The target was a putative phage tail protein E from Gammaproteobacteria, or possibly one domain of that protein.

Target sequence: MSERKSVTLNTPLKRGETEFSEFQIRKPLGGDLRGVSLVELLSLNVDALTTVLPRITAPALNKHEVAQLDFIDLTAFGTAVIGFLPQTSPEATDTPDE

Starting minibinder sequence: SELEEIEVRLERALARARDREIRQSLRTYLRMARRLIRGGSKNEDNIEAFKRAARMYLEYVAAQ

Predicted structure:
Amino acid sequence: MSERKSVTLNTPLKRGETEFSEFQIRKPLGGDLRGVSLVELLSLNVDALTTVLPRITAPALNKHEVAQLDFIDLTAFGTAVIGFLPQTSPEATDTPDE
Amino acid sequence: SELEEIEVRLERALARARDREIRQSLRTYLRMARRLIRGGSKNEDNIEAFKRAARMYLEYVAAQ
């Protein structure tokens, strides 16, 4: 696992007196997606994200924190996760057009 | 830009969608697209992740 994406929160999370704004998300593996369908992730379903994000974020989010994320922050985490998934590619082109 | 093209596709998909959950998800994607167009993030990786997710979701919706 060598790919990571960073997400900077619009609204920092607080744990006691500590605030966290920067999180790393690693590429989810098959076990990380257990109990969650691809459609649910693509739909940005809160229950699906609440299941997956604690498994792949560093520092790890807990489910209560995911449930309280601002719209912007939840969407940023969700799209970062989706960005790791294989895309439905039509015919791929290897040729740079530029 | 590609974000603007994605915004238009999301708008058209929302106008045609009937399923309540699909409509809600399209609105979520659309609001993020608009924020990114206005410079909501300078992180190219985050922008690319959003574009990929939005395209995948648009294809899912089109298949319904």

All structures and changes in binding described here were computed from modelled interfaces, and none was measured.

The first step made the substitution N46Q in helix 3 of the binder, and predicted affinity was essentially unchanged. Asn46 had only grazed Ser6 of the target, whereas the glutamine, which has the same amide group on a longer arm, packed against the target's Ala76. The new contact apparently offered little, and the starting design remained the parent, the best design so far and the basis for the next step.

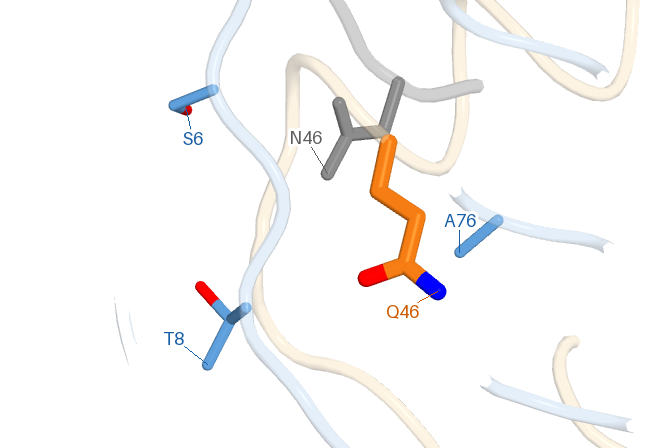
N46Q near target residues Ser6, Thr8 and Ala76, with the old side chain in gray, the new one in orange and the target's residues in blue. Each close-up shows one of several predicted models, with close polar atoms joined by dashes; a bond that most other predictions lack is treated as absent in the text.

The second step, A53V/E59A, was predicted to be severely damaging. Both positions lay in helix 3. Ala53 had packed against Thr79 and Ile82 in a helix of the target, while Glu59 had merely brushed the target's Thr88. The variant could not be placed on the target with confidence, so its contacts could not be interpreted. Crowding by the branched valine seemed a likelier cause than the loss of a peripheral glutamate, although this step could not separate the two. The pair was discarded.

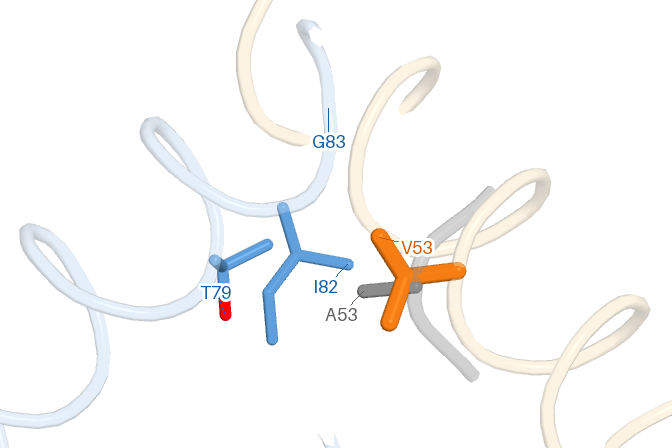
The A53V substitution with target residues Thr79, Ile82 and Gly83.

With A53D alone, predicted affinity again decreased sharply. The methyl group that had rested on the target's Thr79 and Ile82 gave way to a larger, negatively charged side chain, and no reliable binding mode was found. A carboxylate is costly to remove from water unless polar partners await it, so both size and charge may have counted against aspartate on this largely nonpolar surface. The parent kept Ala53.

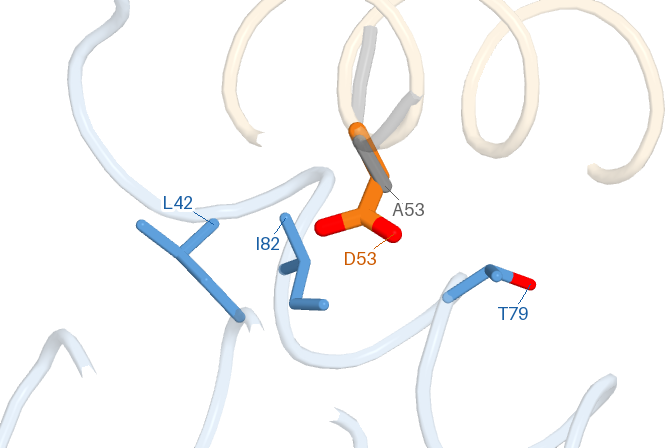
A53D, with the variant laid onto the earlier design's pose, beside target residues Leu42, Thr79 and Ile82.

In the fourth step, R35Y in helix 2 increased predicted affinity. Arginine and tyrosine both packed against Ile72 of the target, so any advantage presumably lay in the quality of that contact. An aromatic ring offers an isoleucine a broad, rigid, nonpolar face, while arginine offers a flexible chain ending in a charge. The Tyr35 variant became the parent.

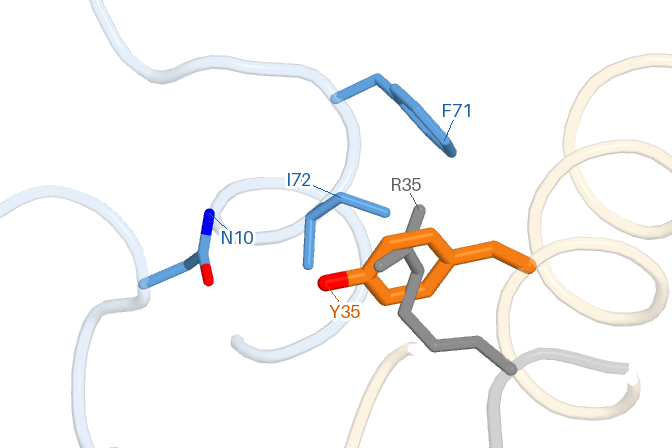
R35Y with target residues Asn10, Phe71 and Ile72.

The combination E7R/Y35F was predicted to be tolerated, without benefit. Position 7, in helix 1 of the binder, made no lasting contact with the target as either glutamate or arginine. Phe35 packed on the target's Ile72 just as Tyr35 had. Unless the two substitutions offset each other, this suggested that the ring mattered more than the hydroxyl in this parent. Neither was carried forward.

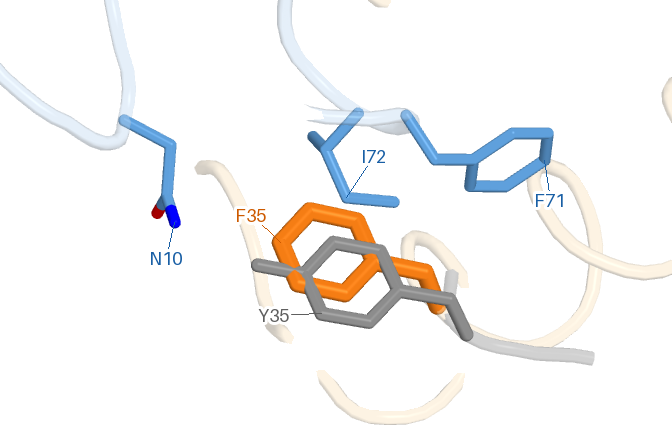
The Y35F substitution beside target residues Asn10, Phe71 and Ile72.

The sixth step introduced A53L, and a large decrease in predicted affinity followed. Leucine might have been expected to extend the nonpolar contact that alanine made with the target's Thr79 and Ile82, but the complex could no longer be modelled with confidence. Since leucine is uncharged and forms helices readily, size was the simplest explanation, and one that also covered valine and aspartate. The binder's helix 3 probably lay so close to the target here that there was room for little more than a methyl group. Ala53 was retained.

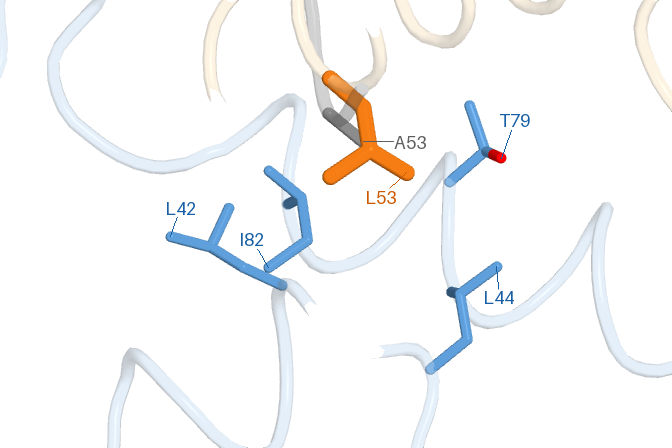
A53L among target residues Leu42, Leu44, Thr79 and Ile82.

R52I/M56L, both in helix 3, left predicted affinity about where it was. Arg52 had formed hydrogen bonds to the backbone of the target's Gly83 and Leu85 and had packed against Gly83 and Gln87. Isoleucine, whose side chain cannot form hydrogen bonds, kept only the packing on Gln87. Met56 had lain against the target's Leu42 and Ile82, whereas the shorter leucine reached only Leu42. Elsewhere, the binder's Tyr35 gained a hydrogen bond to the target's Asn10. Either these gains and losses balanced or none was worth much, and the parent was not replaced.

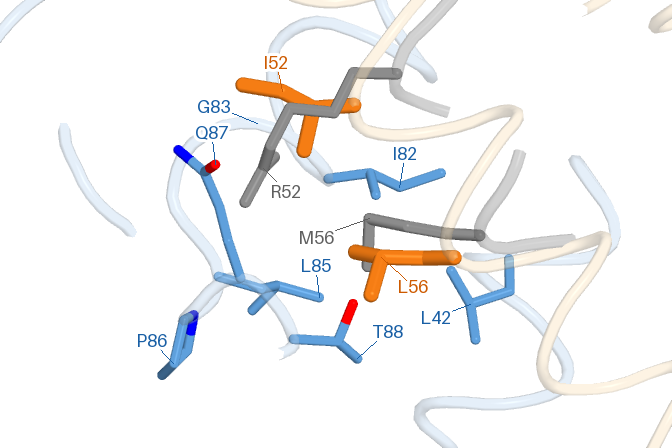
R52I/M56L with target residues including Leu42, Ile82, Gly83, Leu85 and Gln87.

The eighth step made R52I by itself, which was also predicted to be neutral. The hydrogen bonds to the target's Gly83 and Leu85 were again lost, and this time Ile52 made only glancing contact with Gln87. The arginine's bonds therefore appeared to bring little net benefit, perhaps because a long, charged side chain must give up both water and freedom of movement to form them. The parent kept Arg52.

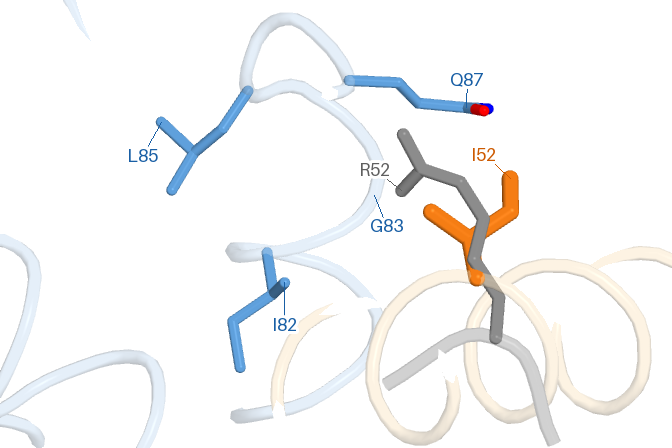
R52I near target residues Ile82, Gly83, Leu85 and Gln87.

No appreciable change in predicted affinity accompanied T28V in helix 2. Thr28 had packed on the target's Leu44, and valine, which has nearly the same shape but a methyl in place of the hydroxyl, packed on both Leu44 and Phe71. Although this seemed a better chemical match for two hydrophobic neighbours, either small, branched side chain appeared to serve. The substitution was not adopted.

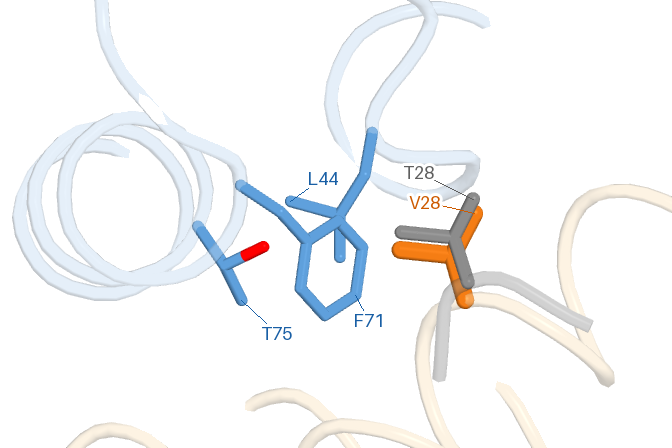
T28V with target residues Leu44, Phe71 and Thr75.

The tenth step, S25T/M32Q, was predicted to be advantageous. In helix 2, Ser25 had packed on the target's Ser43 and formed a hydrogen bond to its backbone, and Thr25 kept only the packing. Met32 had lain against Phe71, Ile72 and Thr75 of the target. Gln32 gave up Phe71, kept the other two and added a hydrogen bond to the backbone of Ile72, suggesting that a side chain of similar length with a polar tip suited this site.

The changes extended beyond the substituted positions. The binder's Tyr35 gained a hydrogen bond to the target's Asn10, and the binder's loop residue Asn43 formed hydrogen bonds to Ser6 and Thr8 in a strand near the target's N-terminus. Meanwhile, the binder's Arg52 and Tyr57 lost their packing on the target's Gln87 and Ser43, respectively. The binder may have settled slightly toward the strand, but the gain could not be assigned to either substitution alone. Both entered the new parent.

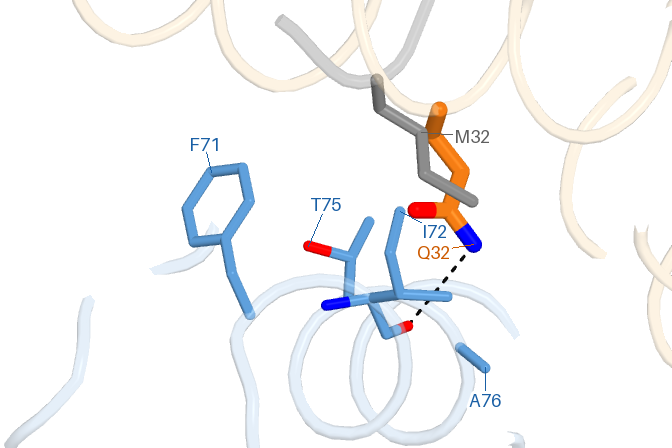
The M32Q substitution with target residues Phe71, Ile72, Thr75 and Ala76.

Predicted affinity fell steeply with Y29A. From helix 2, Tyr29 had packed against the target's Leu44 and formed a hydrogen bond to the backbone of Leu42. Alanine could provide neither the ring nor the hydroxyl, and the variant had no dependable placement on the target. The tyrosine thus appeared to be an anchor of the interface, and it was kept.

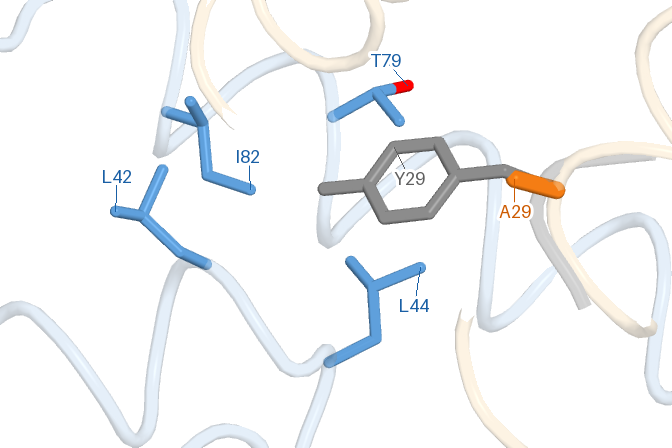
Y29A, with the variant laid onto the earlier design's pose, near target residues Leu42, Leu44, Thr79 and Ile82.

The twelfth step, Q32G, was predicted to be highly damaging as well. Removing the side chain abolished the hydrogen bond to the target's Ile72 and the packing on Ile72 and Thr75, leaving only a faint contact with Phe71. The binder's Phe50 came to rest on Thr75, while the binder's Asp45 lost a hydrogen bond to the backbone of the target's Ser6. Glycine probably left a gap that this rearrangement could not fill, and its flexibility may also have weakened helix 2. Gln32 stayed in the parent.

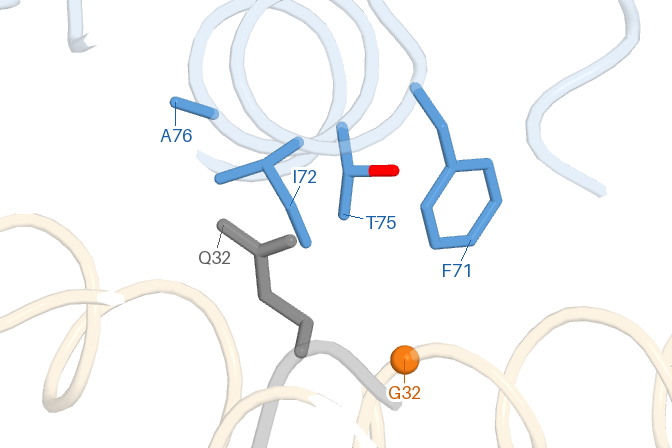
Q32G beside target residues Phe71, Ile72, Thr75 and Ala76.

In the thirteenth step R52I was made again, now in the parent carrying S25T/M32Q, and predicted affinity increased. Here Arg52 still formed hydrogen bonds to the backbone of the target's Gly83 and Leu85 and packed on Gly83, but it no longer packed on Gln87. Ile52 gave up the arginine's contacts and restored the one with Gln87. This may be why a previously neutral exchange now helped, although the contacts offered only a partial explanation. The value of the substitution evidently depended on the rest of the binder, and this time it was carried forward.

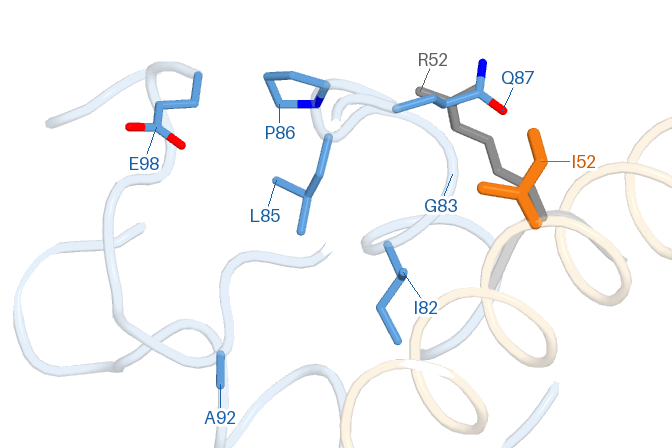
R52I with target residues including Ile82, Gly83, Leu85, Pro86 and Gln87.

S41T, in the loop between helices 2 and 3, was also predicted to be advantageous. Ser41 had made no persistent contact with the target, and Thr41 only skimmed the target's Thr8. So slight a contact did not explain the result. One possibility was that the branched threonine steadied the loop that presented the binder's Asn43 to the target's strand. This variant became the parent.

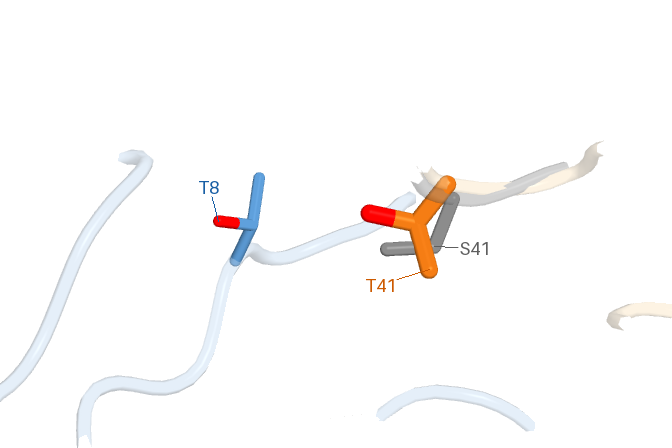
S41T next to target residue Thr8.

The fifteenth step, Y29W, brought a large decrease in predicted affinity. Tryptophan preserved aromatic character, yet no credible complex emerged to replace the one in which Tyr29 packed on the target's Leu44 and bonded to the backbone of Leu42. Its ring system is wider and its hydrogen bond donor points from a different place. Together with the alanine result, this suggested a need for tyrosine's particular shape, its hydroxyl or both. The substitution was rejected.

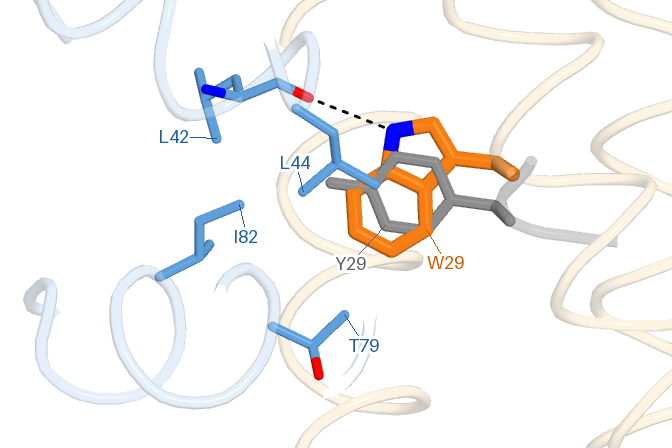
Y29W among target residues Leu42, Leu44, Thr79 and Ile82.

Y57K in helix 3 was likewise predicted to be very damaging. Tyr57 had packed against the target's Leu42, which lysine scarcely reached. A thin, flexible side chain with a charged end was probably a poor cover for this hydrophobic residue, and the size of the effect showed how much could depend on a position with a single packing partner. The parent retained Tyr57.

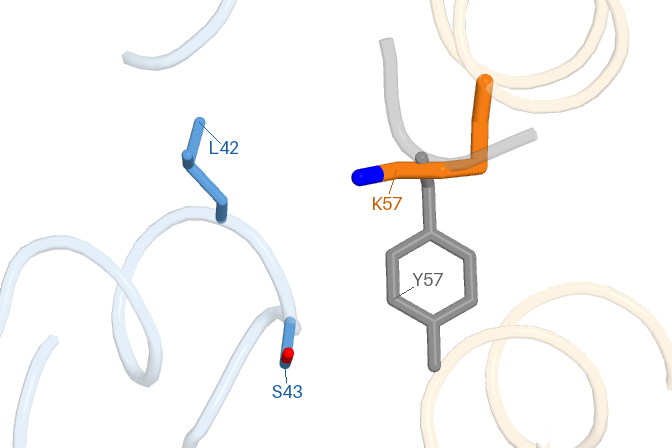
Y57K with target residues Leu42 and Ser43.

When E59A was made alone in the seventeenth step, it was predicted to be tolerated. Glu59 had only a marginal contact with Ser89 in a loop of the target, and alanine had no consistent contact at all. Although the parent had changed since the second step, this supported the inference that A53V had caused the predicted damage there. With no gain, E59A was not kept.

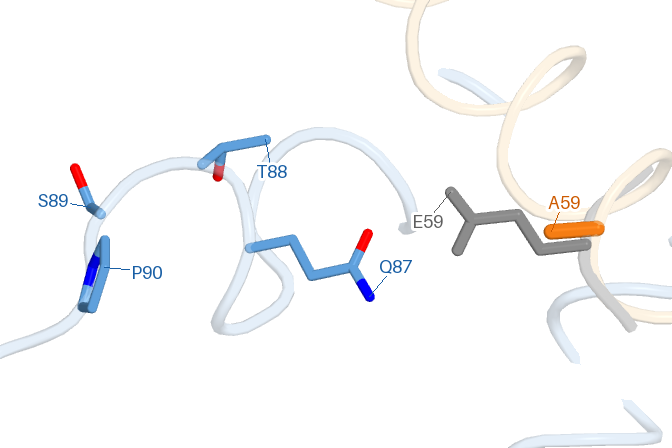
E59A near target residues Gln87, Thr88, Ser89 and Pro90.

The substitution N46D made little difference to predicted affinity. In this parent Asn46 formed a hydrogen bond to the backbone of the target's Thr8, and the similarly shaped aspartate preserved it, presumably because either side chain can offer an oxygen as an acceptor. The binder's neighbouring Asp45 lost its packing on the target's Lys5 at no evident net cost. The parent was left unchanged.

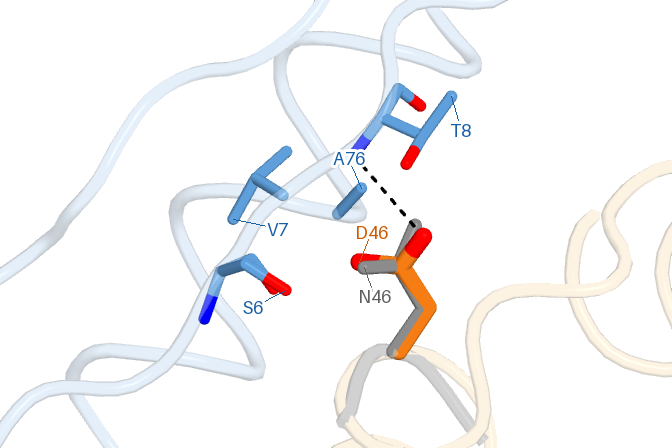
N46D with target residues Ser6, Val7, Thr8 and Ala76.

The best design overall was the one obtained in the fourteenth step, carrying S25T/M32Q/R35Y/S41T/R52I. Its predicted affinity was far higher than that of the starting design, and its interface was modelled with confidence. In that model the binder's Ile52 rested on the target's Gly83 rather than Gln87, so its exact partner remained uncertain.

Final minibinder sequence: SELEEIEVRLERALARARDREIRQTLRTYLRQARYLIRGGTKNEDNIEAFKIAARMYLEYVAAQ

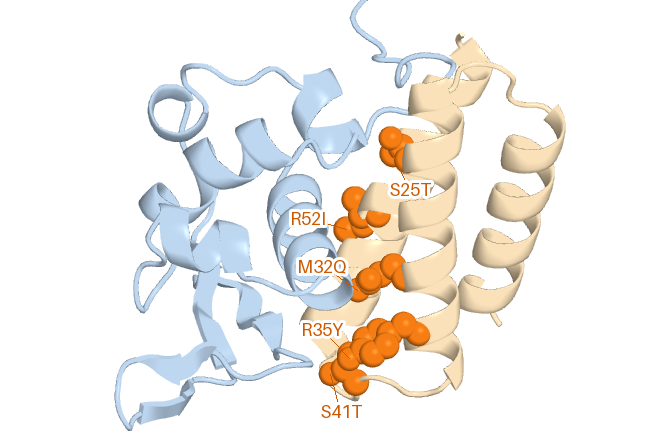
The whole final complex, with the target in pale blue, the binder in pale orange and the side chains that differ from the start as orange spheres.

The predictions favored a binder that laid helices 2 and 3 across the target's hydrophobic surface, with four particularly sensitive positions. They favored tyrosine at binder position 29, to pack on the target's Leu44 and bond to the backbone of Leu42, and tyrosine at 57 to cover Leu42. Position 53 called for a residue as small as alanine against the target's Thr79 and Ile82. Position 32 called for a side chain long enough to reach the target's Ile72 and Thr75, with glutamine also supplying a hydrogen bond.

Around this core, the predictions favored an aromatic ring at binder position 35 against the target's Ile72, threonine at 41 and, once Thr25 and Gln32 were present, isoleucine at 52. The binder's polar Asn43, Asp45 and Asn46 formed hydrogen bonds to Ser6 and Thr8 of the target's strand, while positions 7, 28, 46, 56 and 59 accepted the substitutions tried. The changes to avoid, according to the predictions, were added bulk or charge at 53, a much smaller or larger residue at 29, removal of the side chain at 32, and a flexible, charged residue in place of the ring at 57.